# Side-chain substitutions in a minibinder against an ABC transporter permease

The target is an ABC transporter permease from Alphaproteobacteria, possibly a single domain of it: MAYPIEPDPALAAEFKKTPLGHHSPALQRLLRIFRTLPVAGKHALLRVDHQRRWVLVQFNGRKGEPLTIHRDHVFTDWNEAEWAVFKLRWKAYFGSDVPEALR

The starting design is an 83-residue minibinder: SRKMYLIYADGSPETLKDFAIQVVRQLKGNVVIFYNYEGDDVELKFYVDENGNVDHGKIISDNPETLKELSAVFKEIERELKK

A model of the two together, with the target as the first chain:
């Protein structure tokens, strides 16, 4: 059994600064955990035709129900989109928001 | 023309199966699913006909062992999607 990672605000700050760049080993470990979160309720990004538009989506935990497409949460900057998903996964895993100063 | 949807999938190969089936059935367009398998990048591509029904799929990775390890899951996904 793996021990849970502590909600280290430095990891959130690191990700916010470079969501798509090189990540420290500690941040890589956290991102692997986020990648293994249950599909039910999980947030992700949907892109269409390689356009510079990323739409927030959320998987449903109910059998037969479609994924939720949050049409009012559209990003035109990939870094901003990835940061948004990170914050949602952070809250899902730790139970609290990222620090107020980073939001 | 048919849209191409791009989305990143996470989790185990078993959750990838459920993820892919949900996404492809709902979107009814061409779908590229990006997946990381133990550090190796994988693409699952599904192509639809004019009615939105799955015509065929591909699994792509530069690592032959990853393709081998995921082959059963991919075949299950493709079989489920093709009716």
């Amino acid at each position: 059994m793996a021990y849970p990672i502590e909600p280290d605000p430095a990891l959130a700050a690191e990700f916010k600064k470079t969501p798509l760049g090189h990540h420290s080993p500690a941040l890589q470990r956290l991102l692997r955990i986020f990648r293994t979160l249950p599909v039910a309720g999980k947030h992700a990004l949907l892109r269409v035709d390689h356009q510079r538009r990323w739409v927030l989506v959320q998987f449903n935990g109910r059998k037969g129900e479609p994924l939720t497409i949050h049409r009012d949460h559209v990003f035109t900057d990939w870094n901003e989109a990835e940061w948004a998903v990170f914050k949602l996964r952070w809250k899902a895993y730790f139970g609290s928001d990222v620090p107020e100063a980073l939001r | 023309s048919r849209k191409m949807y791009l989305i990143y999938a996470d989790g185990s190969p078993e959750t990838l199966k459920d993820f892919a089936i949900q996404v492809v059935r709902q979107l009814k367009g061409n779908v590229v699913i990006f997946y990381n398998y133990e550090g190796d990048d994988v693409e699952l591509k599904f192509y639809v006909d004019e009615n939105g029904n799955v015509d065929h799929g591909k699994i792509i990775s530069d690592n032959p062992e990853t393709l081998k390890e995921l082959s059963a899951v991919f075949k299950e996904i493709e079989r489920e999607l093709k009716k």

The site centres on a target strand running through Leu46, Arg47 and Val48, with Phe59 and a loop containing Leu67 nearby. The binder's first strand pairs with the target strand, its first helix lies against Phe59 and Leu67, and the loop between them reaches the target's Arg35, Lys42 and Arg89.

All structures and binding outcomes here are computed, not measured. Each mutant is made from, and compared with, the best design so far, called the working design.

## The binder's first helix and first strand

The model suggests that D18E and V23G together leave affinity for the target much higher than before. The binder's Asp18 has no steady contact, whereas Glu18, one methylene longer, reaches the target's Phe59. Gly23 gives up valine's packing on that ring and only grazes the target's Leu67. The binder's Tyr8 also gains a backbone hydrogen bond with the target's Leu45, extending the strand pairing. Neither substitution can be credited alone, and both enter the working design.

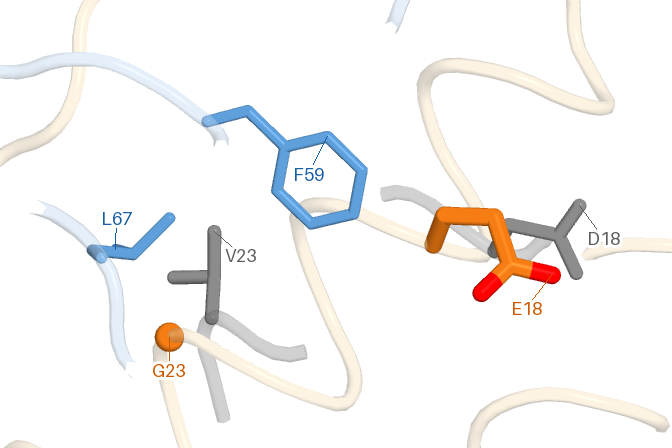
D18E and V23G beside the target's Phe59 and Leu67, with old side chains gray, new ones orange and target residues blue. The close-ups each come from a single predicted structure, whose polar contacts are dashed; the text counts only contacts that most of the models share.

Swapped into the working design, the I7V change is predicted to impair binding severely. The binder's Ile7 only brushes the target's Ala44, Leu45 and Leu46, and valine brushes just the leucines. Elsewhere, the binder's Tyr8, Thr15 and Gln22 lose contacts. So small a local difference hardly explains the penalty, though isoleucine may help position the strand against the helix. Ile7 stays.

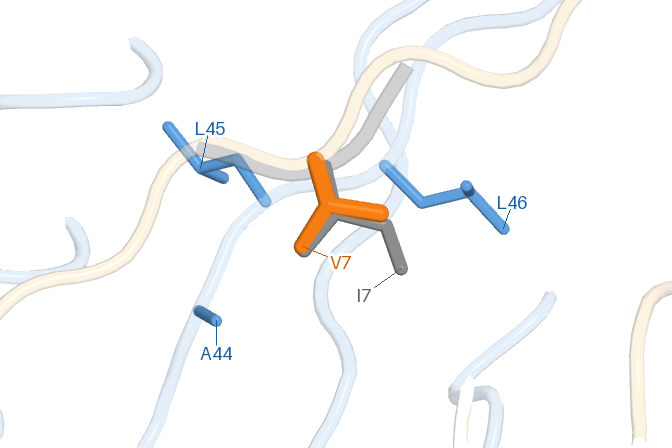
I7V beside the target's Ala44, Leu45 and Leu46.

The L6Y mutant is expected to bind the target worse. Tyrosine keeps the binder's backbone bond to the target's Arg47 and its packing on Arg47 and His50, while adding contact with Asp49 and a hydrogen bond to His50. However, the binder's Tyr8 loses its hold on Arg47, and its Thr15 leaves the target's Lys42. The ring may gain local contacts at its neighbours' expense, and it is not kept.

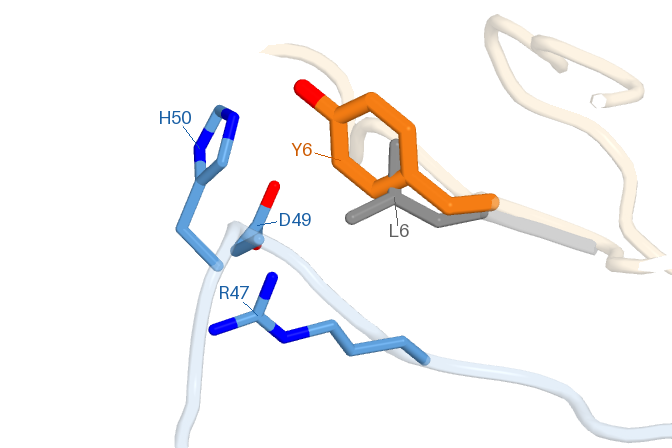
L6Y with the target's Arg47, Asp49 and His50.

From what the model says, M4W with G23L likely diminishes binding greatly. The binder's residue 4 bonds to the target's Asp49 through its backbone, so tryptophan adds nothing there. Leu23, like glycine, makes only glancing contact with the target's Leu67. The binder's Tyr8 and Thr15 again lose contacts, but which substitution is responsible is unclear. Both are dropped.

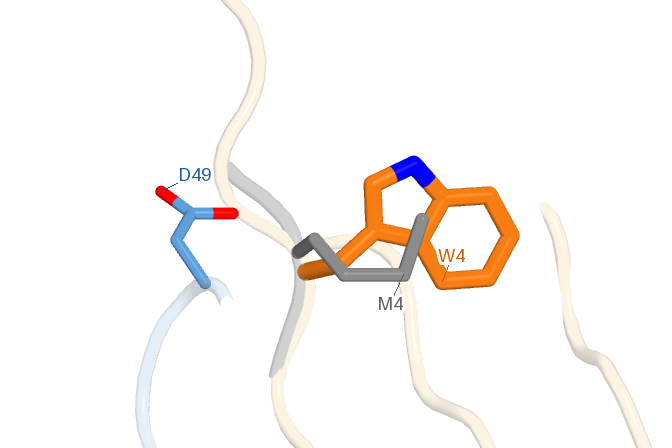
M4W beside the target's Asp49.

The model suggests that Y5E and T15F leave affinity far lower than before. The binder's Tyr5 had covered the target's Leu46 and Val48, and its Thr15 had rested on Val39 and Lys42. The mutant cannot be placed reliably on the target, so its contacts are unknown. A carboxylate would suit the two hydrophobic residues poorly, and phenylalanine might crowd position 15. Neither is retained.

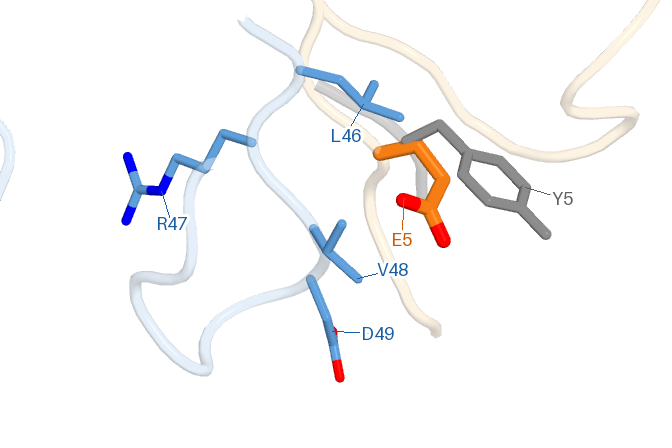
Y5E and the target strand from Leu46 to Asp49.

Introduced into the working design, E18P is predicted to weaken binding sharply. The binder's residue 18 loses its contact with the target's Phe59, and the neighbouring Phe19 comes away from the target's Leu67. Proline lacks both glutamate's reach and a backbone NH, so it may distort the helix as well as remove a contact. Glu18 stays.

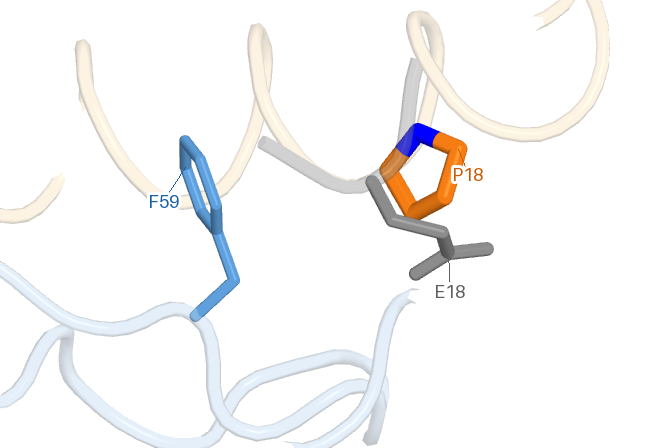
E18P beside the target's Phe59.

The mutant combining L6R, F19Y, Q22W and G23V is expected to bind far worse. Beforehand, the binder's Leu6 lies against the target's Arg47, while its Phe19 and Gln22 both pack on Phe59 and Leu67. No dependable binding pose emerges afterwards. Charge repulsion between the new arginine and the target's Arg47 is one possible cause, and crowding by the enlarged helix residues is another. All four are discarded.

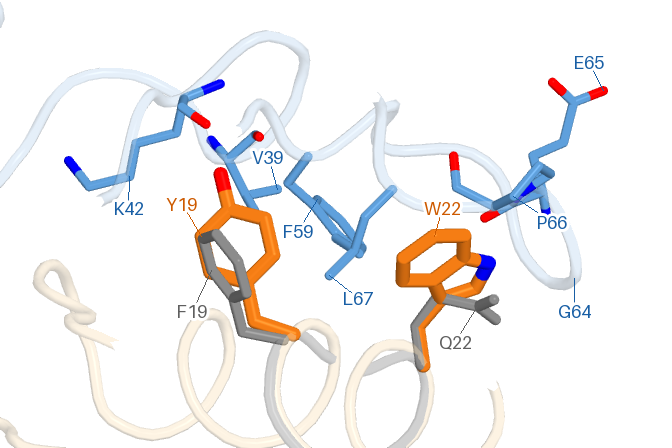
Q22W and F19Y, laid onto the earlier design's pose, near the target's Val39, Lys42, Phe59 and Leu67.

## The helix and the target's loops

From what the model says, T15N likely enhances binding. The binder's Thr15 packs on the target's Val39 and Lys42, whereas Asn15 hydrogen-bonds to the backbone of Leu37. An amide is a good partner for exposed loop backbone, which may explain the gain. The binder's Gly11 also pairs with the target's Arg35, and its Glu14 forms a salt bridge with Lys63. The binder's Tyr8 lets go of the target's Arg47 here too, so that loss alone need not doom a mutant. Asn15 joins the working design.

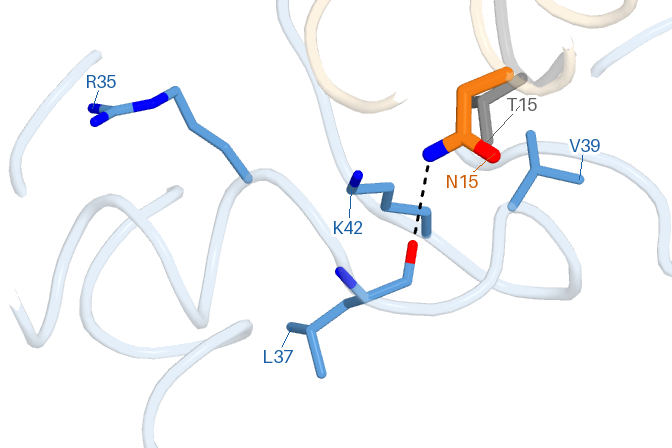
T15N among the target's Arg35, Leu37, Val39 and Lys42.

The model suggests that Y8F and Q22R leave affinity much lower than before. The binder's Phe8 keeps tyrosine's contact with the target's Trp78 but loses Leu45. Its Gln22 had fitted along Phe59 and the following target loop, bonding to the backbone at Asn60 and Leu67. Arg22 makes new backbone bonds to the target's Arg62 and Glu65 but abandons Pro66 and Leu67. This may be a poor exchange, although Y8F could also contribute. Neither is adopted.

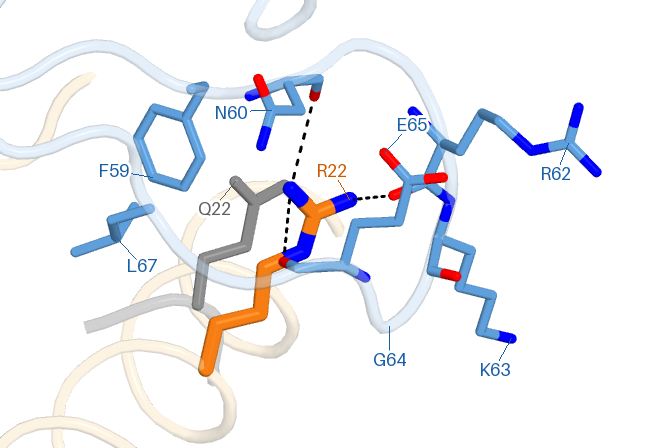
Q22R with the target's Phe59, Asn60, Arg62, Glu65 and Leu67.

Swapped into the working design, K3P, L6Q, F19M and G23I are together predicted to boost binding. The binder's Pro3 stays at the fringe, as lysine did. Its Gln6 preserves the contacts with the target's Arg47 and adds a hydrogen bond to the backbone of Asp49. Met19 keeps phenylalanine's contacts with the target's Val39, Lys42 and Phe59, though not Ala44, and Ile23 now packs on Phe59 and Leu67. The added bond and fuller hydrophobic packing are plausible causes, but no substitution is isolated. All four are carried forward.

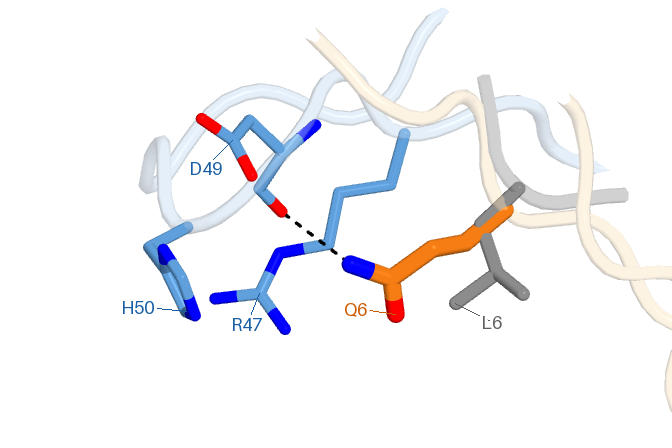
L6Q beside the target's Arg47, Asp49 and His50.

## The amino terminus and the paired strand

The R2L mutant is expected to bind the target about as well. Neither arginine nor leucine at the binder's position 2 makes lasting contact with the target, which probably explains why removing a charge matters so little. Arg2 remains.

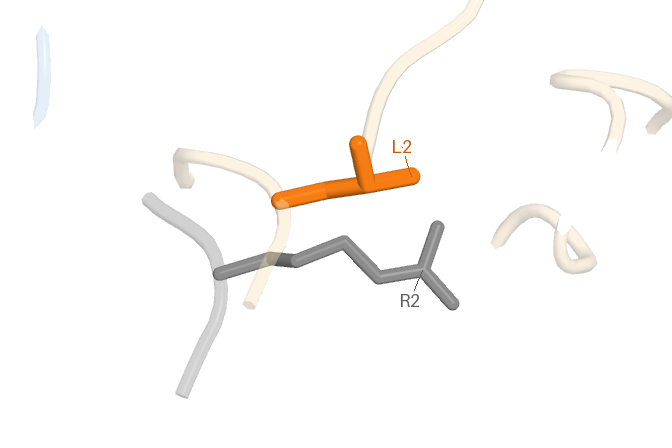
R2L, with no target residue close enough to be drawn.

From what the model says, Y5W with I7M likely diminishes binding. The binder's Trp5 covers the target's Leu46 and Val48 just as tyrosine does, so the larger ring finds no new partner. Met7 exchanges isoleucine's contact with the target's Leu45 for one with Phe59. As with valine, the strand may miss isoleucine's particular shape, though Trp5 could share the cost. Both are rejected.

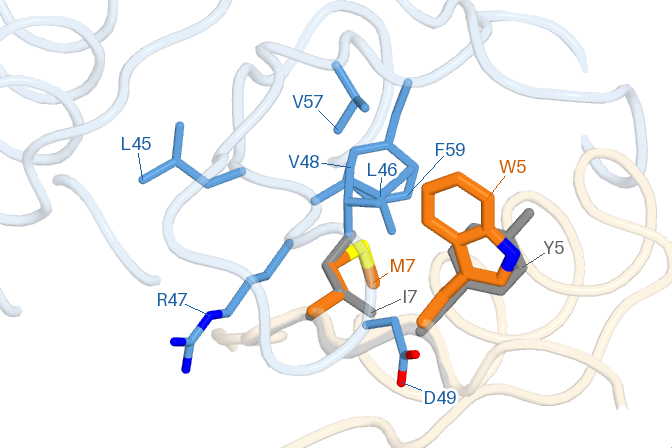
Y5W and I7M near the target's Leu45, Leu46, Val48 and Phe59.

## The helix face over Phe59, Leu67 and Leu46

The model suggests that P3R, Y8I, Q22K and L27Q leave affinity far lower than before. The binder's Arg3 gains contact with the target's Val48, and Ile8 remains peripheral. Lys22 holds the target's Phe59 and Asn60 but releases Glu65 and Leu67, while polar Gln27 only skims Leu46, on which leucine had packed. These losses along the helix offer the likeliest explanation. The working design is unchanged.

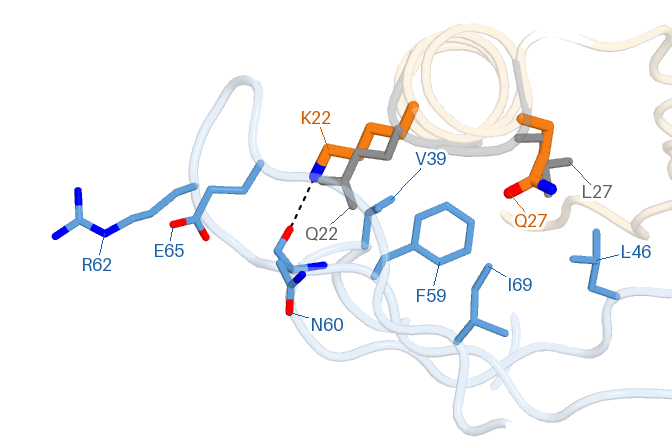
Q22K and L27Q with the target's Leu46, Phe59, Asn60, Glu65 and Ile69.

Placed in the working design, E18V, M19V, Q22N and L27Y are predicted to impair binding heavily. The binder's Glu18 had come to pack on the target's Val39 and Lys63 and bond to the backbone of Gly64, and valine does none of this. Val19 retains only the target's Phe59. Asn22 shifts toward the target's Arg62, Lys63 and Gly64, losing Phe59 and Leu67, and Tyr27 merely grazes Leu46. The shortened side chains probably cannot span the same surface. None is kept.

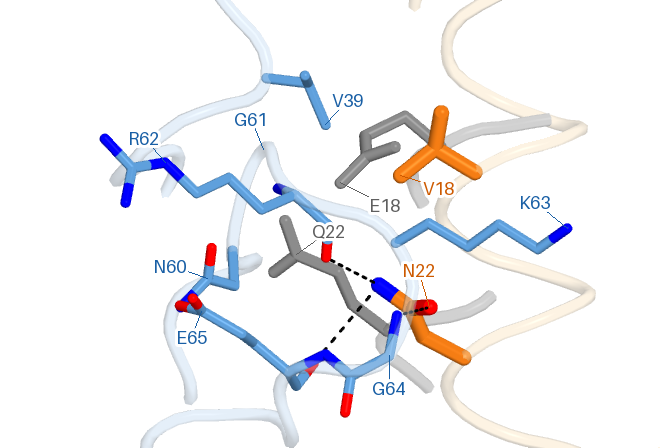
Q22N and E18V near the target's Val39 and its loop from Asn60 to Glu65.

The mutant carrying Q22V, I23Y, R25T and L27M is expected to bind much worse. The binder's Val22 still packs on the target's Phe59 and Leu67 but loses glutamine's hydrogen bonds. Tyr23 trades the target's Phe59 for Leu46, Thr25 loses arginine's bond to the backbone of Gly64, and Met27 comes off Leu46. Hydrophobic contact alone seems insufficient for this loop, though the effects cannot be separated. The set is discarded.

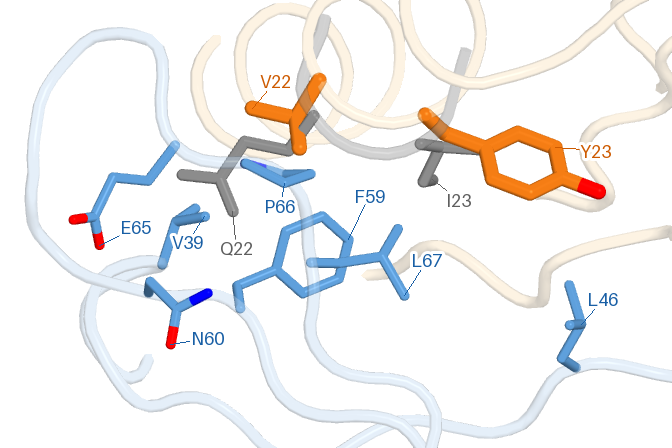
Q22V and I23Y with the target's Leu46, Phe59, Asn60 and Leu67.

From what the model says, P3K, Q6L, Q22R and I59L together likely diminish binding. The binder's Lys3 packs on the target's Val48, and its Leu6 gains His50 but forfeits the bond to Asp49. Arg22 again loses the target's Leu67, while the binder's own residue 59 stays clear of the target. The binder's Asp10 also loses its salt bridge with the target's Lys42. The lost polar contacts may account for the decline, and this mutant is not adopted.

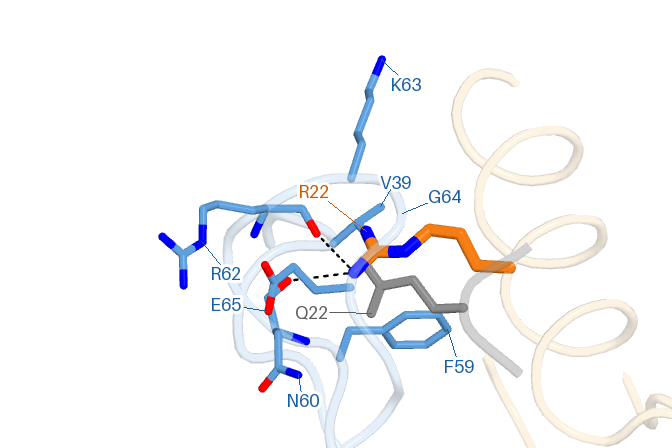
Q22R beside the target's Phe59, Asn60 and Arg62.

## The assembled interface

The best design overall carries K3P, L6Q, T15N, D18E, F19M and V23I relative to the start. It is predicted to bind far better, with a confidently modelled interface.

Its sequence is: SRPMYQIYADGSPENLKEMAIQIVRQLKGNVVIFYNYEGDDVELKFYVDENGNVDHGKIISDNPETLKELSAVFKEIERELKK

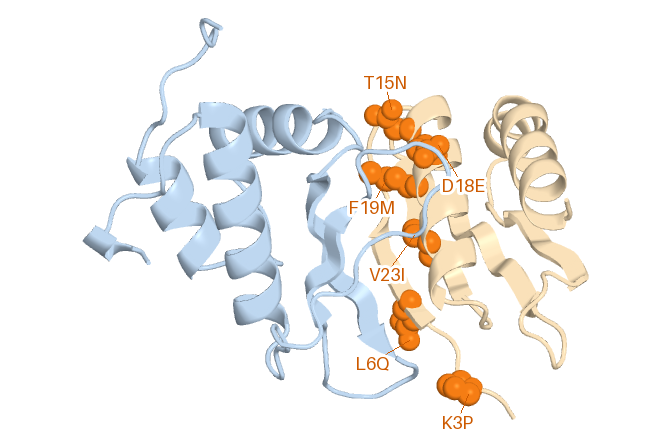
The whole final complex, with the target pale blue, the binder pale orange and side chains that differ from the start as orange spheres.

## What this target wants from a binder

The predictions favor a binder strand whose backbone, at positions 4 and 6, pairs with the target's Asp49 and Arg47. Along it, they favor Tyr5 over the target's Leu46 and Val48, and isoleucine at position 7. Gln6 adds a bond to the target's backbone, though its benefit is never isolated. In the following binder loop, Asp10 complements the target's Lys42 and Arg89.

On the helix, the predictions favor hydrophobic side chains against the target's Phe59, Leu67 and Leu46, supplied by the binder's Met19, Ile23 and Leu27. Position 23 also accommodates glycine. Around them belong polar side chains able to reach the target's loops: Asn15, Glu18, Gln22 and Arg25. Every mutant replacing the binder's Gln22 fares worse, although each carries other substitutions too.

The clearest things to avoid in the binder are proline at 18, valine at 7 and tyrosine at 6. Mutants with a charge at 5, a replacement for Leu27 or shorter side chains along the helix face are also disfavored, but only as combinations. A new local contact is no guarantee of a better prediction, so each substitution must be judged by the whole interface.